# Mutating a minibinder against an archaeal ArsR family regulator

The target, an archaeal ArsR family transcriptional regulator (possibly one domain of it): MEELERLKERLRRKVVVDEDLEFLKRVELLSDFIKLDPESGPIMEHVENRLNQRERILFYLFCVKAGKALDLWDRETACVEEIADKLGLKEKVVHARVSELMKRGLVVNVGAEKAMYKITNYGVLKVAEEVLGKLRR

The starting design, an 86-residue minibinder: NSWEDDEKFFEKLYKYFSSEENIKKLLRIAKERGDEKAIRILEIIDEKKKKGELKFKSPQDALQKLDKVLTIEELEELYKFLKSVS

This is the structural model for those sequences.
Amino acid sequence: MEELERLKERLRRKVVVDEDLEFLKRVELLSDFIKLDPESGPIMEHVENRLNQRERILFYLFCVKAGKALDLWDRETACVEEIADKLGLKEKVVHARVSELMKRGLVVNVGAEKAMYKITNYGVLKVAEEVLGKLRR
Amino acid sequence: NSWEDDEKFFEKLYKYFSSEENIKKLLRIAKERGDEKAIRILEIIDEKKKKGELKFKSPQDALQKLDKVLTIEELEELYKFLKSVS
Repeated sequence: MEELERLKERLRRKVVVDEDLEFLKRVELLSDFIKLDPESGPIMEHVENRLNQRERILFYLFCVKAGKALDLWDRETACVEEIADKLGLKEKVVHARVSELMKRGLVVNVGAEKAMYKITNYGVLKVAEEVLGKLRR
Repeated sequence: NSWEDDEKFFEKLYKYFSSEENIKKLLRIAKERGDEKAIRILEIIDEKKKKGELKFKSPQDALQKLDKVLTIEELEELYKFLKSVS
């Protein structure tokens, strides 16, 4: 039994992609604060006075991933220009905050020539733990 | 103080998974506790290290690389397990 279950788990990891379910459960917990417009992208609602700049950027990237998981767009990344425009922040500020998020392991750059940022699995856990606590006020 | 919690977690990842001896110690602890989830996660990490697919340059690098090879659930369970071992 123990060996069979371990073999099954290893095979599932190699041949089955099942990450979306656990992520989408966390999206559901935050759904009162998220609107996803297929044309204009994520809209975060009721958060502007509750989250600091780093948390808004992290939550924005969480929402970008949510739209990908819900098949609304083909990406789970955003560049600094998009983040700055959507959040009303200067690009220099976004660069600094993203660097801090990367240092904490919450965001990663996956772009080749142009930096394209996405939330990490650790970042998803931290959003569910920290951001949700602040928004339930 | 999430920054201090992050740093402690990254330091444990680096400490425990840079050494095959430490991975064996963790496996022994998980088996003694009957912690089936921890056993599976530790075996995943051990297999990747044996294949040379996991080399860590720093605590932050350890998180980044483990984040790529573990699911969200596995990463959460690893966090809980390592917290309980210290």

Binder helix 1 lies against the target's Arg104, Tyr122, Lys126 and Glu130. Helix 4 meets target Gly105, Asn121 and Tyr122, while helix 5 reaches Asn121, Tyr122, Leu125, Glu22, Phe23 and Arg26. All structures and binding effects here are computed predictions, not experimental measurements.

Each design is compared with its parent, the best design so far. Mutations are always in the binder, and the partners they touch are in the target.

## 1. Leu63Phe + Asp67Glu + Leu70Ile + Glu73Asp

Leu63 touches Gly105 and Tyr122, Asp67 hydrogen-bonds to the backbone of Asn121 and Tyr122, Leu70's backbone bonds to Asn121, and Glu73 sits near Glu22. What do these substitutions do?

Prediction: The set is predicted to be tolerated, with little change, and the parent stays. Glu67 keeps the hydrogen bonds and Asp73 gains a salt bridge with Arg26, but Phe63 loses Gly105 and Ile70 loses Asn121. Gains and losses may cancel.

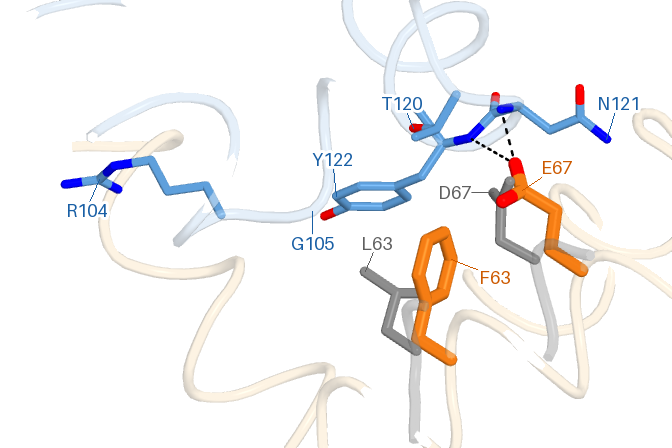
Asp67Glu and Leu63Phe near Gly105, Asn121 and Tyr122, with old side chains gray, new ones orange and target residues blue. Each close-up shows one of several predicted models, with close polar atoms joined by dashes; only those that persist from model to model count as bonds in the text.

## 2. Trp3Arg + Asp67Met

Trp3 rests against Arg104, and Asp67 binds the target's backbone. How do arginine and methionine fare?

Prediction: The pair is predicted to impair binding severely and is dropped. No reliable bound structure emerges. Methionine cannot replace the carboxylate's hydrogen bonds, and Arg3 might repel Arg104; either could be responsible.

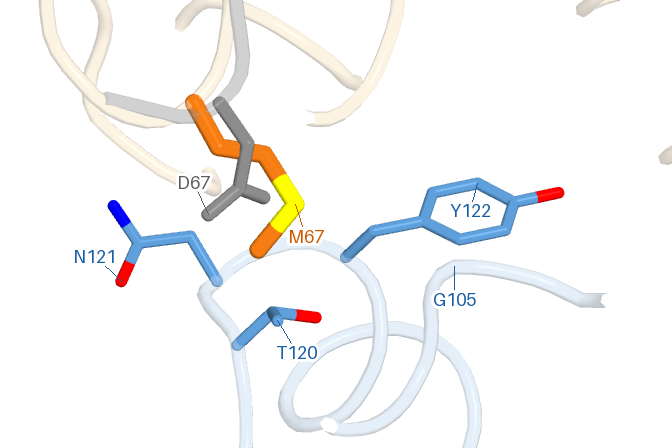
Asp67Met laid onto the parent's pose, near Thr120, Asn121 and Tyr122.

## 3. Asp67Lys

Can lysine take Asp67's place against the backbone of Asn121 and Tyr122?

Prediction: This design is expected to be a far weaker binder, with no dependable pose, and is discarded. Backbone NH groups need a hydrogen-bond acceptor. Aspartate and glutamate supply one, whereas lysine and methionine are poor substitutes, which would explain the pattern here.

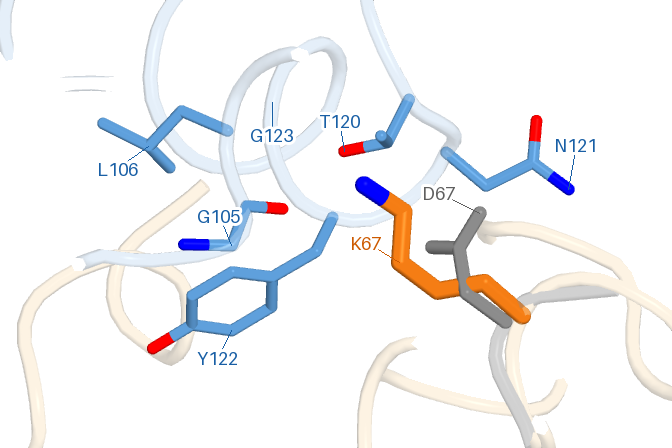
Asp67Lys laid onto the parent's pose, near Thr120, Asn121 and Tyr122.

## 4. Asp6Glu + Ile39Ala + Glu43Lys + Glu73Leu

Asp6 forms salt bridges with Arg104 and Lys126 and a hydrogen bond with Tyr122. Ile39 and Glu43 have no steady partners, and Glu73 neighbors Glu22. What is the net effect?

Prediction: The predicted effect is negative, so the parent stays. Glu6 keeps Asp6's partners, Ala39 and Lys43 make no lasting contact, and Leu73 only grazes Val17. These contacts do not explain the decline.

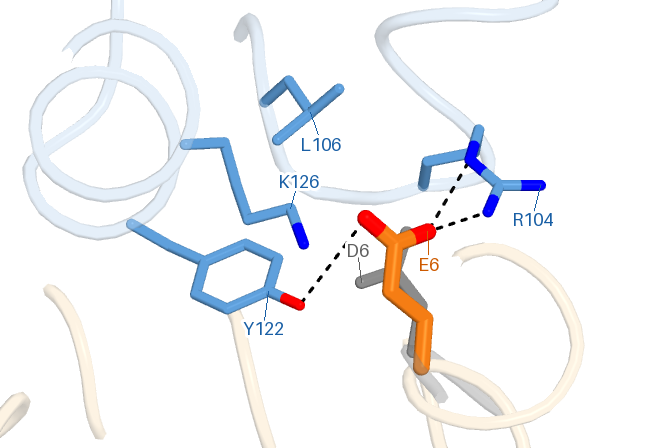
Asp6Glu among Arg104, Tyr122 and Lys126.

## 5. Asp6Ile + Glu76Trp

Asp6 pairs with Arg104 and Lys126, while Glu76 pairs with Arg26 and touches Leu125. Can hydrophobic residues serve instead?

Prediction: The exchange is predicted to be very damaging and is not kept. The binder's placement becomes uncertain. Losing salt bridges on both helices is a plausible cause, though their shares are unknown.

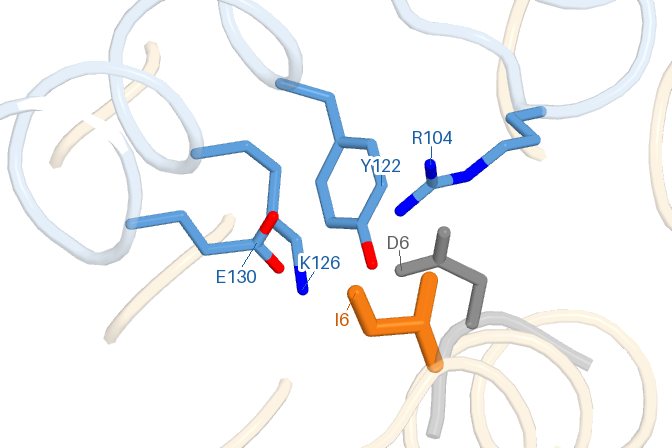
Asp6Ile laid onto the parent's pose, near Arg104, Tyr122 and Lys126.

## 6. Asp6Tyr + Glu36Asp + Leu63Phe + Glu76Gln

Asp6 and Glu76 make salt bridges, Leu63 touches Gly105 and Tyr122, and Glu36 has no steady partner. What happens when all four change?

Prediction: A much weaker binder is expected, and the parent stands. No trustworthy pose is found. Phe63 appears in the tolerated design 1, so suspicion falls mainly on the charges removed at 6 and 76.

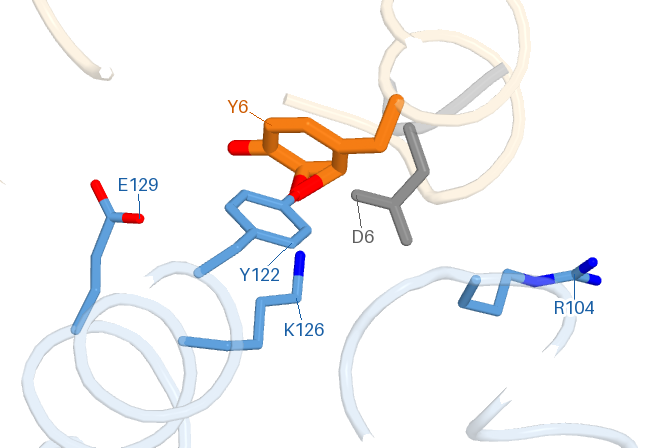
Asp6Tyr near Arg104, Tyr122 and Lys126.

## 7. Phe10Asp + Leu63Met + Glu73Lys + Glu76Leu

Phe10 and Leu63 both touch Tyr122, with Phe10 also meeting Arg104. Glu73 lies by Glu22, and Glu76 pairs with Arg26. Does this rearrangement of charges help?

Prediction: It is predicted to impair binding greatly and is set aside. Without a reliable pose, the cause stays open. Possibilities include losing the Arg26 salt bridge and placing a charge where Phe10 meets Tyr122.

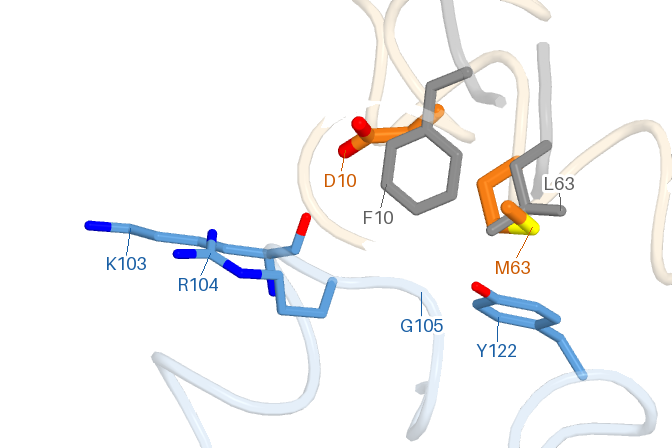
Leu63Met and Phe10Asp near Arg104, Gly105 and Tyr122.

## 8. Ile72Glu

Ile72 nestles against Phe23, Asn121 and Leu125, with Arg26 nearby. How does a glutamate do here?

Prediction: The predicted effect is strongly negative, and Ile72 stays. Glu72 forms a salt bridge with Arg26 and touches Asn121, Val124 and Leu125, but loses Phe23. The ion pair probably cannot repay the cost of putting a carboxylate in a largely hydrophobic pocket.

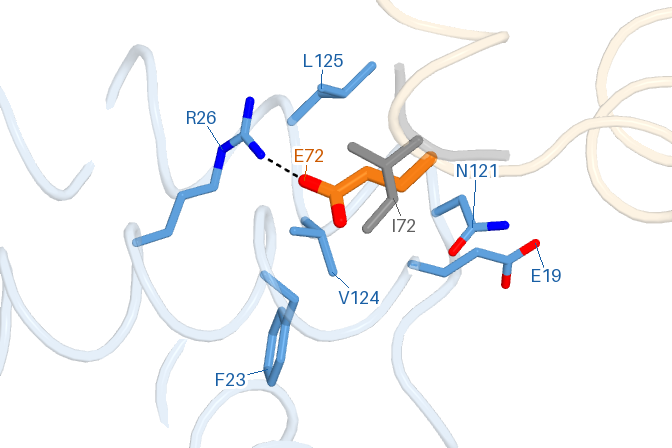
Ile72Glu near Phe23, Arg26, Val124 and Leu125.

## 9. Ile72Met + Leu75Phe

Ile72 touches Phe23, Asn121 and Leu125; Leu75 touches Asn121, Tyr122 and Leu125. What follows from other hydrophobic shapes?

Prediction: The pair is predicted to impair binding and is not adopted. Met72 gains Val124 but loses Phe23, and Phe75 loses Leu125. Shape seems to matter as well as hydrophobicity, though neither mutation is tested alone.

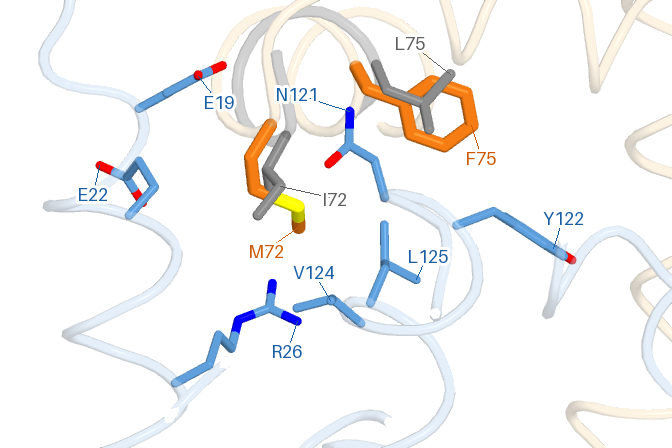
Ile72Met and Leu75Phe near Asn121, Tyr122, Val124 and Leu125.

## 10. Arg40Asn + Ile72Leu

Arg40, on helix 3, has no steady partner, and Ile72 sits against Phe23, Asn121 and Leu125. How does this pair compare?

Prediction: It is predicted to improve binding and becomes the parent. Leu72 keeps isoleucine's partners and adds Glu22 and Val124. Asn40 brushes Arg6 and Glu9, while binder Glu36 gains a salt bridge with Arg6 and binder Glu74 touches Arg13. Fuller packing may help, as may removing a positive charge near target Arg6.

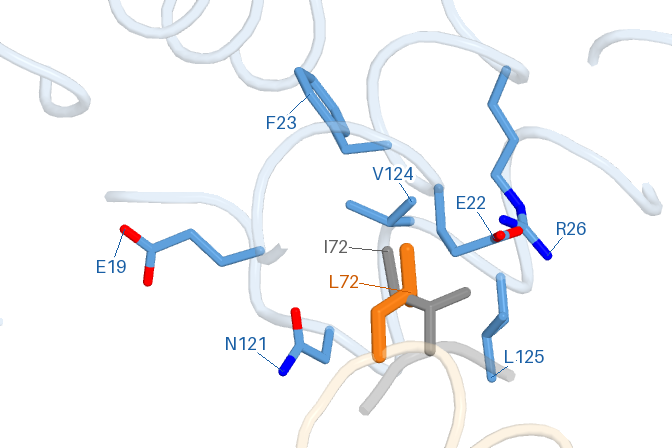
Ile72Leu among Glu22, Phe23, Asn121, Val124 and Leu125.

## 11. Asp6Ser + Leu75Met

Asp6 engages Arg104, Tyr122 and Lys126, and Leu75 lies against Asn121, Tyr122 and Leu125. Are serine and methionine adequate substitutes?

Prediction: These mutations are predicted to be highly damaging, and design 10 remains the parent. Ser6 keeps the Tyr122 hydrogen bond but neither salt bridge, and Met75 only skims Tyr122 and Leu125. Both losses probably contribute.

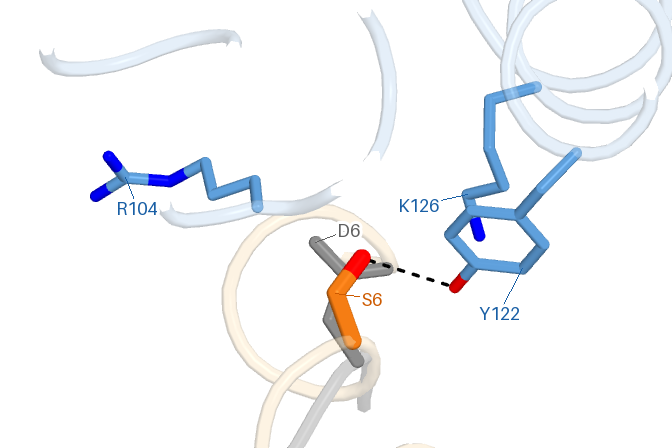
Asp6Ser near Arg104, Tyr122 and Lys126.

## 12. Glu36Leu + Leu72Gln

Glu36 pairs with Arg6 but also lies near the like-charged Glu2. Leu72 fills the pocket by Phe23, Val124 and Leu125. What comes of changing both?

Prediction: The predicted effect is sharply negative, so neither is kept. Leu36 touches Glu2 and Glu5 but gives up the salt bridge. Gln72 hydrogen-bonds to Asn121's backbone yet loses Phe23 and Leu125. As with Glu72, a polar gain may be poor compensation for hydrophobic contact.

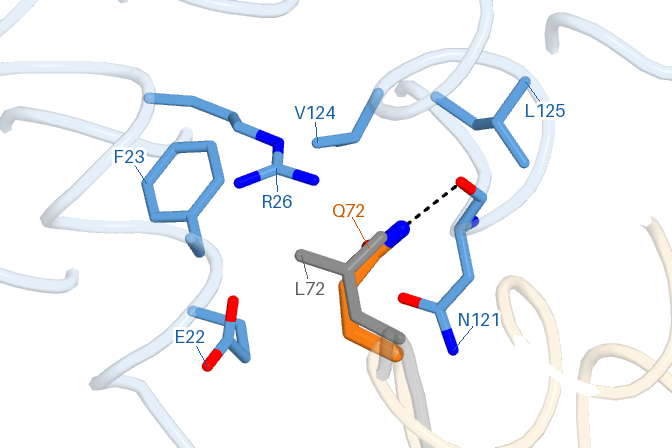
Leu72Gln near Phe23, Asn121, Val124 and Leu125.

## 13. Asp6Pro + Asn40Thr + Gln60Ile + Leu72Met

Asp6 holds Arg104, Tyr122 and Lys126. Asn40 grazes Arg6 and Glu9, Gln60 grazes Lys103, and Leu72 occupies the Phe23 pocket. What is the combined result?

Prediction: This is expected to be a far weaker binder and is dropped. Thr40 touches Glu9, Ile60 brushes Met102 through Gly105, and Met72 retains the pocket contacts. Pro6 is the likeliest cause, since it loses the salt bridges and hydrogen bond and may distort helix 1.

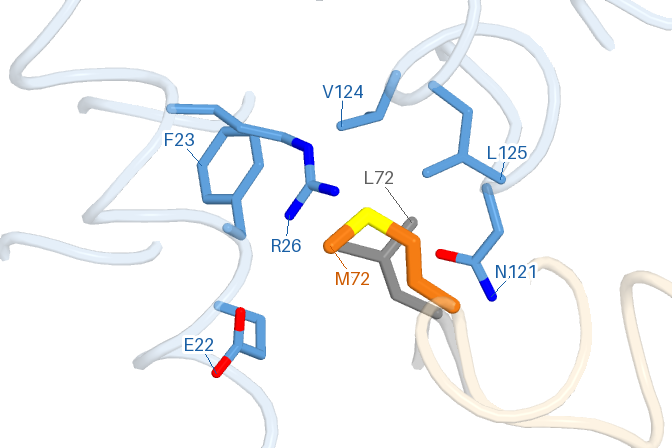
Leu72Met among Phe23, Arg26, Val124 and Leu125.

## 14. Gln60Leu

Gln60, on helix 4, makes only slight contact with Lys103. What does leucine change?

Prediction: The mutation is predicted to be advantageous and is carried forward. Leu60 settles against Lys103, and binder Ser2 gains a hydrogen bond with Arg104. Lysine has a long hydrocarbon stem, which probably gives leucine a useful nonpolar surface.

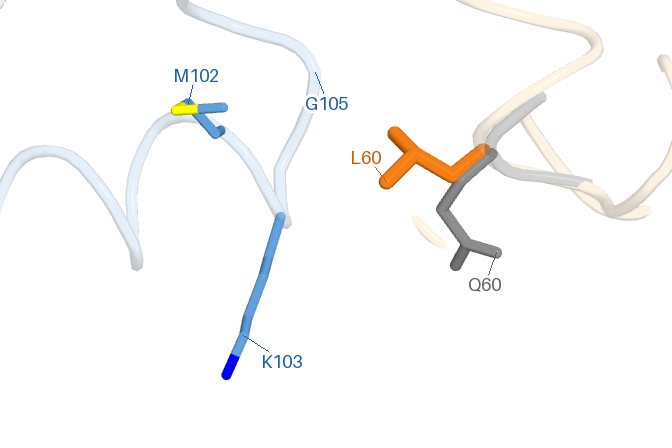
Gln60Leu near Met102, Lys103 and Gly105.

## 15. Lys49Ile + Leu75Val

Lys49 has no steady partner, while Leu75 touches Asn121, Tyr122 and Leu125. How do two beta-branched residues fare?

Prediction: They are predicted to be tolerated, with no clear gain, so design 14 remains the parent. Ile49 makes no lasting contact. Val75 loses Tyr122 but keeps Asn121 and Leu125, suggesting that a smaller aliphatic side chain suffices.

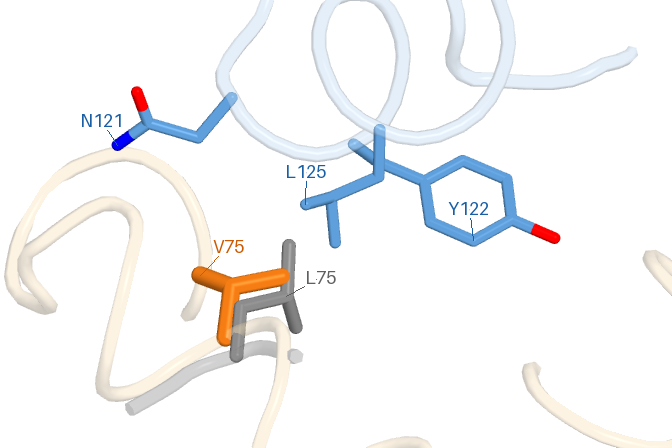
Leu75Val near Asn121, Tyr122 and Leu125.

## 16. Trp3Asp + Phe10Gln + Leu75Val + Ser86Asn

Trp3 and Phe10 lie against Arg104, and Phe10 also touches Tyr122. Leu75 meets Asn121, Tyr122 and Leu125, while Ser86 has no steady partner. What is the effect of this set?

Prediction: A stronger binder is expected, and all four mutations enter the parent. Asp3 forms salt bridges with Arg54 and Arg104, and Gln10 hydrogen-bonds to the backbone of Lys103 and Arg104. Val75 keeps leucine's partners, and Asn86 has none. Since Val75 brings no clear gain in design 15, the new polar contacts are the likely source, although neither is isolated.

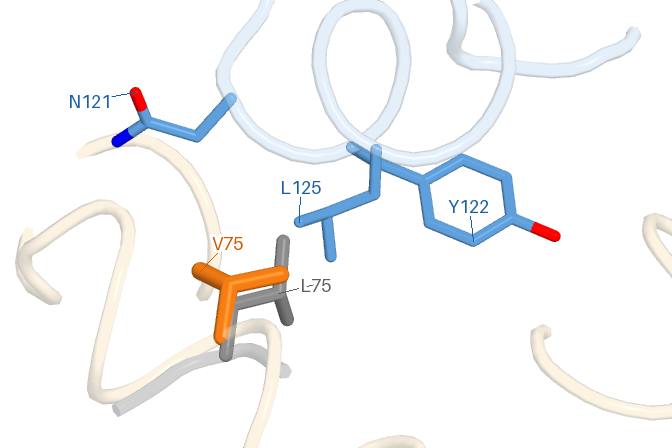
Leu75Val beside Asn121, Tyr122 and Leu125.

## 17. Asp5Trp + Asp6Tyr + Gln64Trp + Leu72Tyr

Asp5 pairs with Lys126 but lies near Glu129, and Asp6 binds Lys126 and Tyr122. Gln64 grazes Met102, and Leu72 fills the Phe23 pocket. Do aromatic rings suit these positions?

Prediction: Together they are predicted to impair binding severely, and the parent stays. Trp64 reaches Val108, but Trp5 has no steady partner, Tyr6 loses the polar bonds and Tyr72 loses Phe23. Binder Val75 also loses Tyr122 and Leu125. Lost charge pairing and crowding probably both contribute.

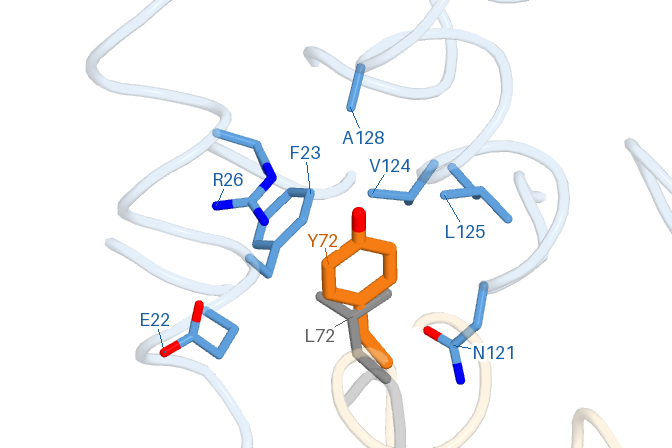
Leu72Tyr near Phe23, Arg26, Val124 and Leu125.

## 18. Phe9Ser

Phe9 leans on Tyr122. Can a small polar residue do its job?

Prediction: The predicted effect is negative, and Phe9 is retained. Ser9 still touches Tyr122, but binder Val75 no longer does, and binder Asp5 loses its salt bridge with Lys126. The ring probably covers Tyr122 more fully and steadies neighboring contacts.

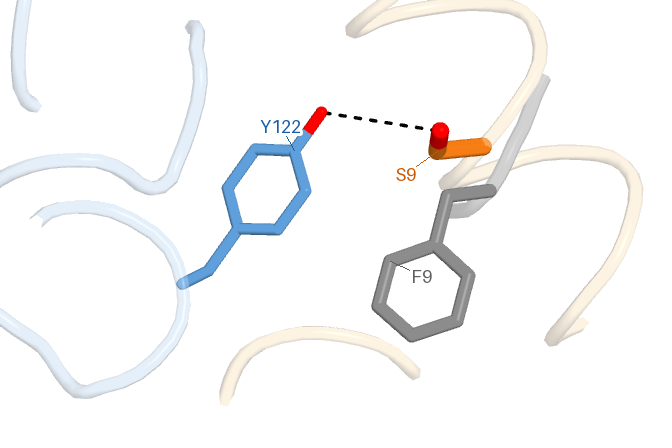
Phe9Ser beside Tyr122.

## 19. Asp6Met + Glu36Lys + Glu43Leu + Tyr79Arg

Asp6, Glu36 and Glu43 now form salt bridges with Lys126, Arg6 and Arg10, respectively, and Tyr79 touches Tyr122. What happens when they are replaced?

Prediction: The set is predicted to be severely damaging and is not kept. All those salt bridges disappear, as do those from binder Asp3 to Arg54 and binder Asp5 to Lys126. Met6 and Leu43 still touch the target, and Arg79 pairs with Glu129 but lies near Lys126. Making the binder more positive probably suits these basic patches poorly.

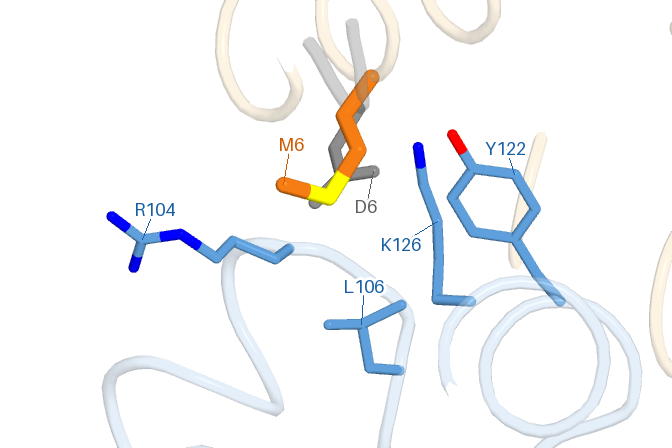
Asp6Met among Arg104, Leu106, Tyr122 and Lys126.

## What this target wants

The best overall is design 16, expected to be a far stronger binder than the start, with a confidently modelled interface. It carries Trp3Asp + Phe10Gln + Arg40Asn + Gln60Leu + Ile72Leu + Leu75Val + Ser86Asn.

Its sequence: NSDEDDEKFQEKLYKYFSSEENIKKLLRIAKERGDEKAINILEIIDEKKKKGELKFKSPLDALQKLDKVLTLEEVEELYKFLKSVN

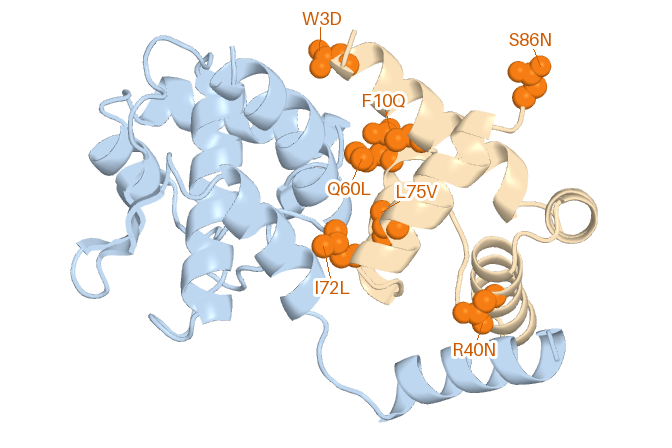
The final complex, with the target pale blue, the binder pale orange and side chains that differ from the start as orange spheres.

The predictions favor acidic binder residues facing the target's basic patches: Asp3, Asp5 and Asp6 toward Arg54, Arg104 and Lys126; Glu36, Glu43 and Glu74 toward Arg6, Arg10 and Arg13; and Glu76 toward Arg26. Every design replacing Asp6 fares worse, although each also carries other mutations. Against the target's backbone, the predictions favor a carboxylate at binder position 67 and accommodate glutamine at 10.

They also favor well-fitted hydrophobic residues: Leu72 in the pocket of target Phe23, Val124 and Leu125; leucine or valine at 75; Leu60 against target Lys103; and Phe9 against target Tyr122, which binder Leu63 and Tyr79 also touch.

The changes they disfavor are lysine at 67, a small polar residue at 9 and glutamate at 72. With less certainty, they also argue against glutamine or tyrosine at 72, phenylalanine or methionine at 75, and removing the acids at 6 and 76.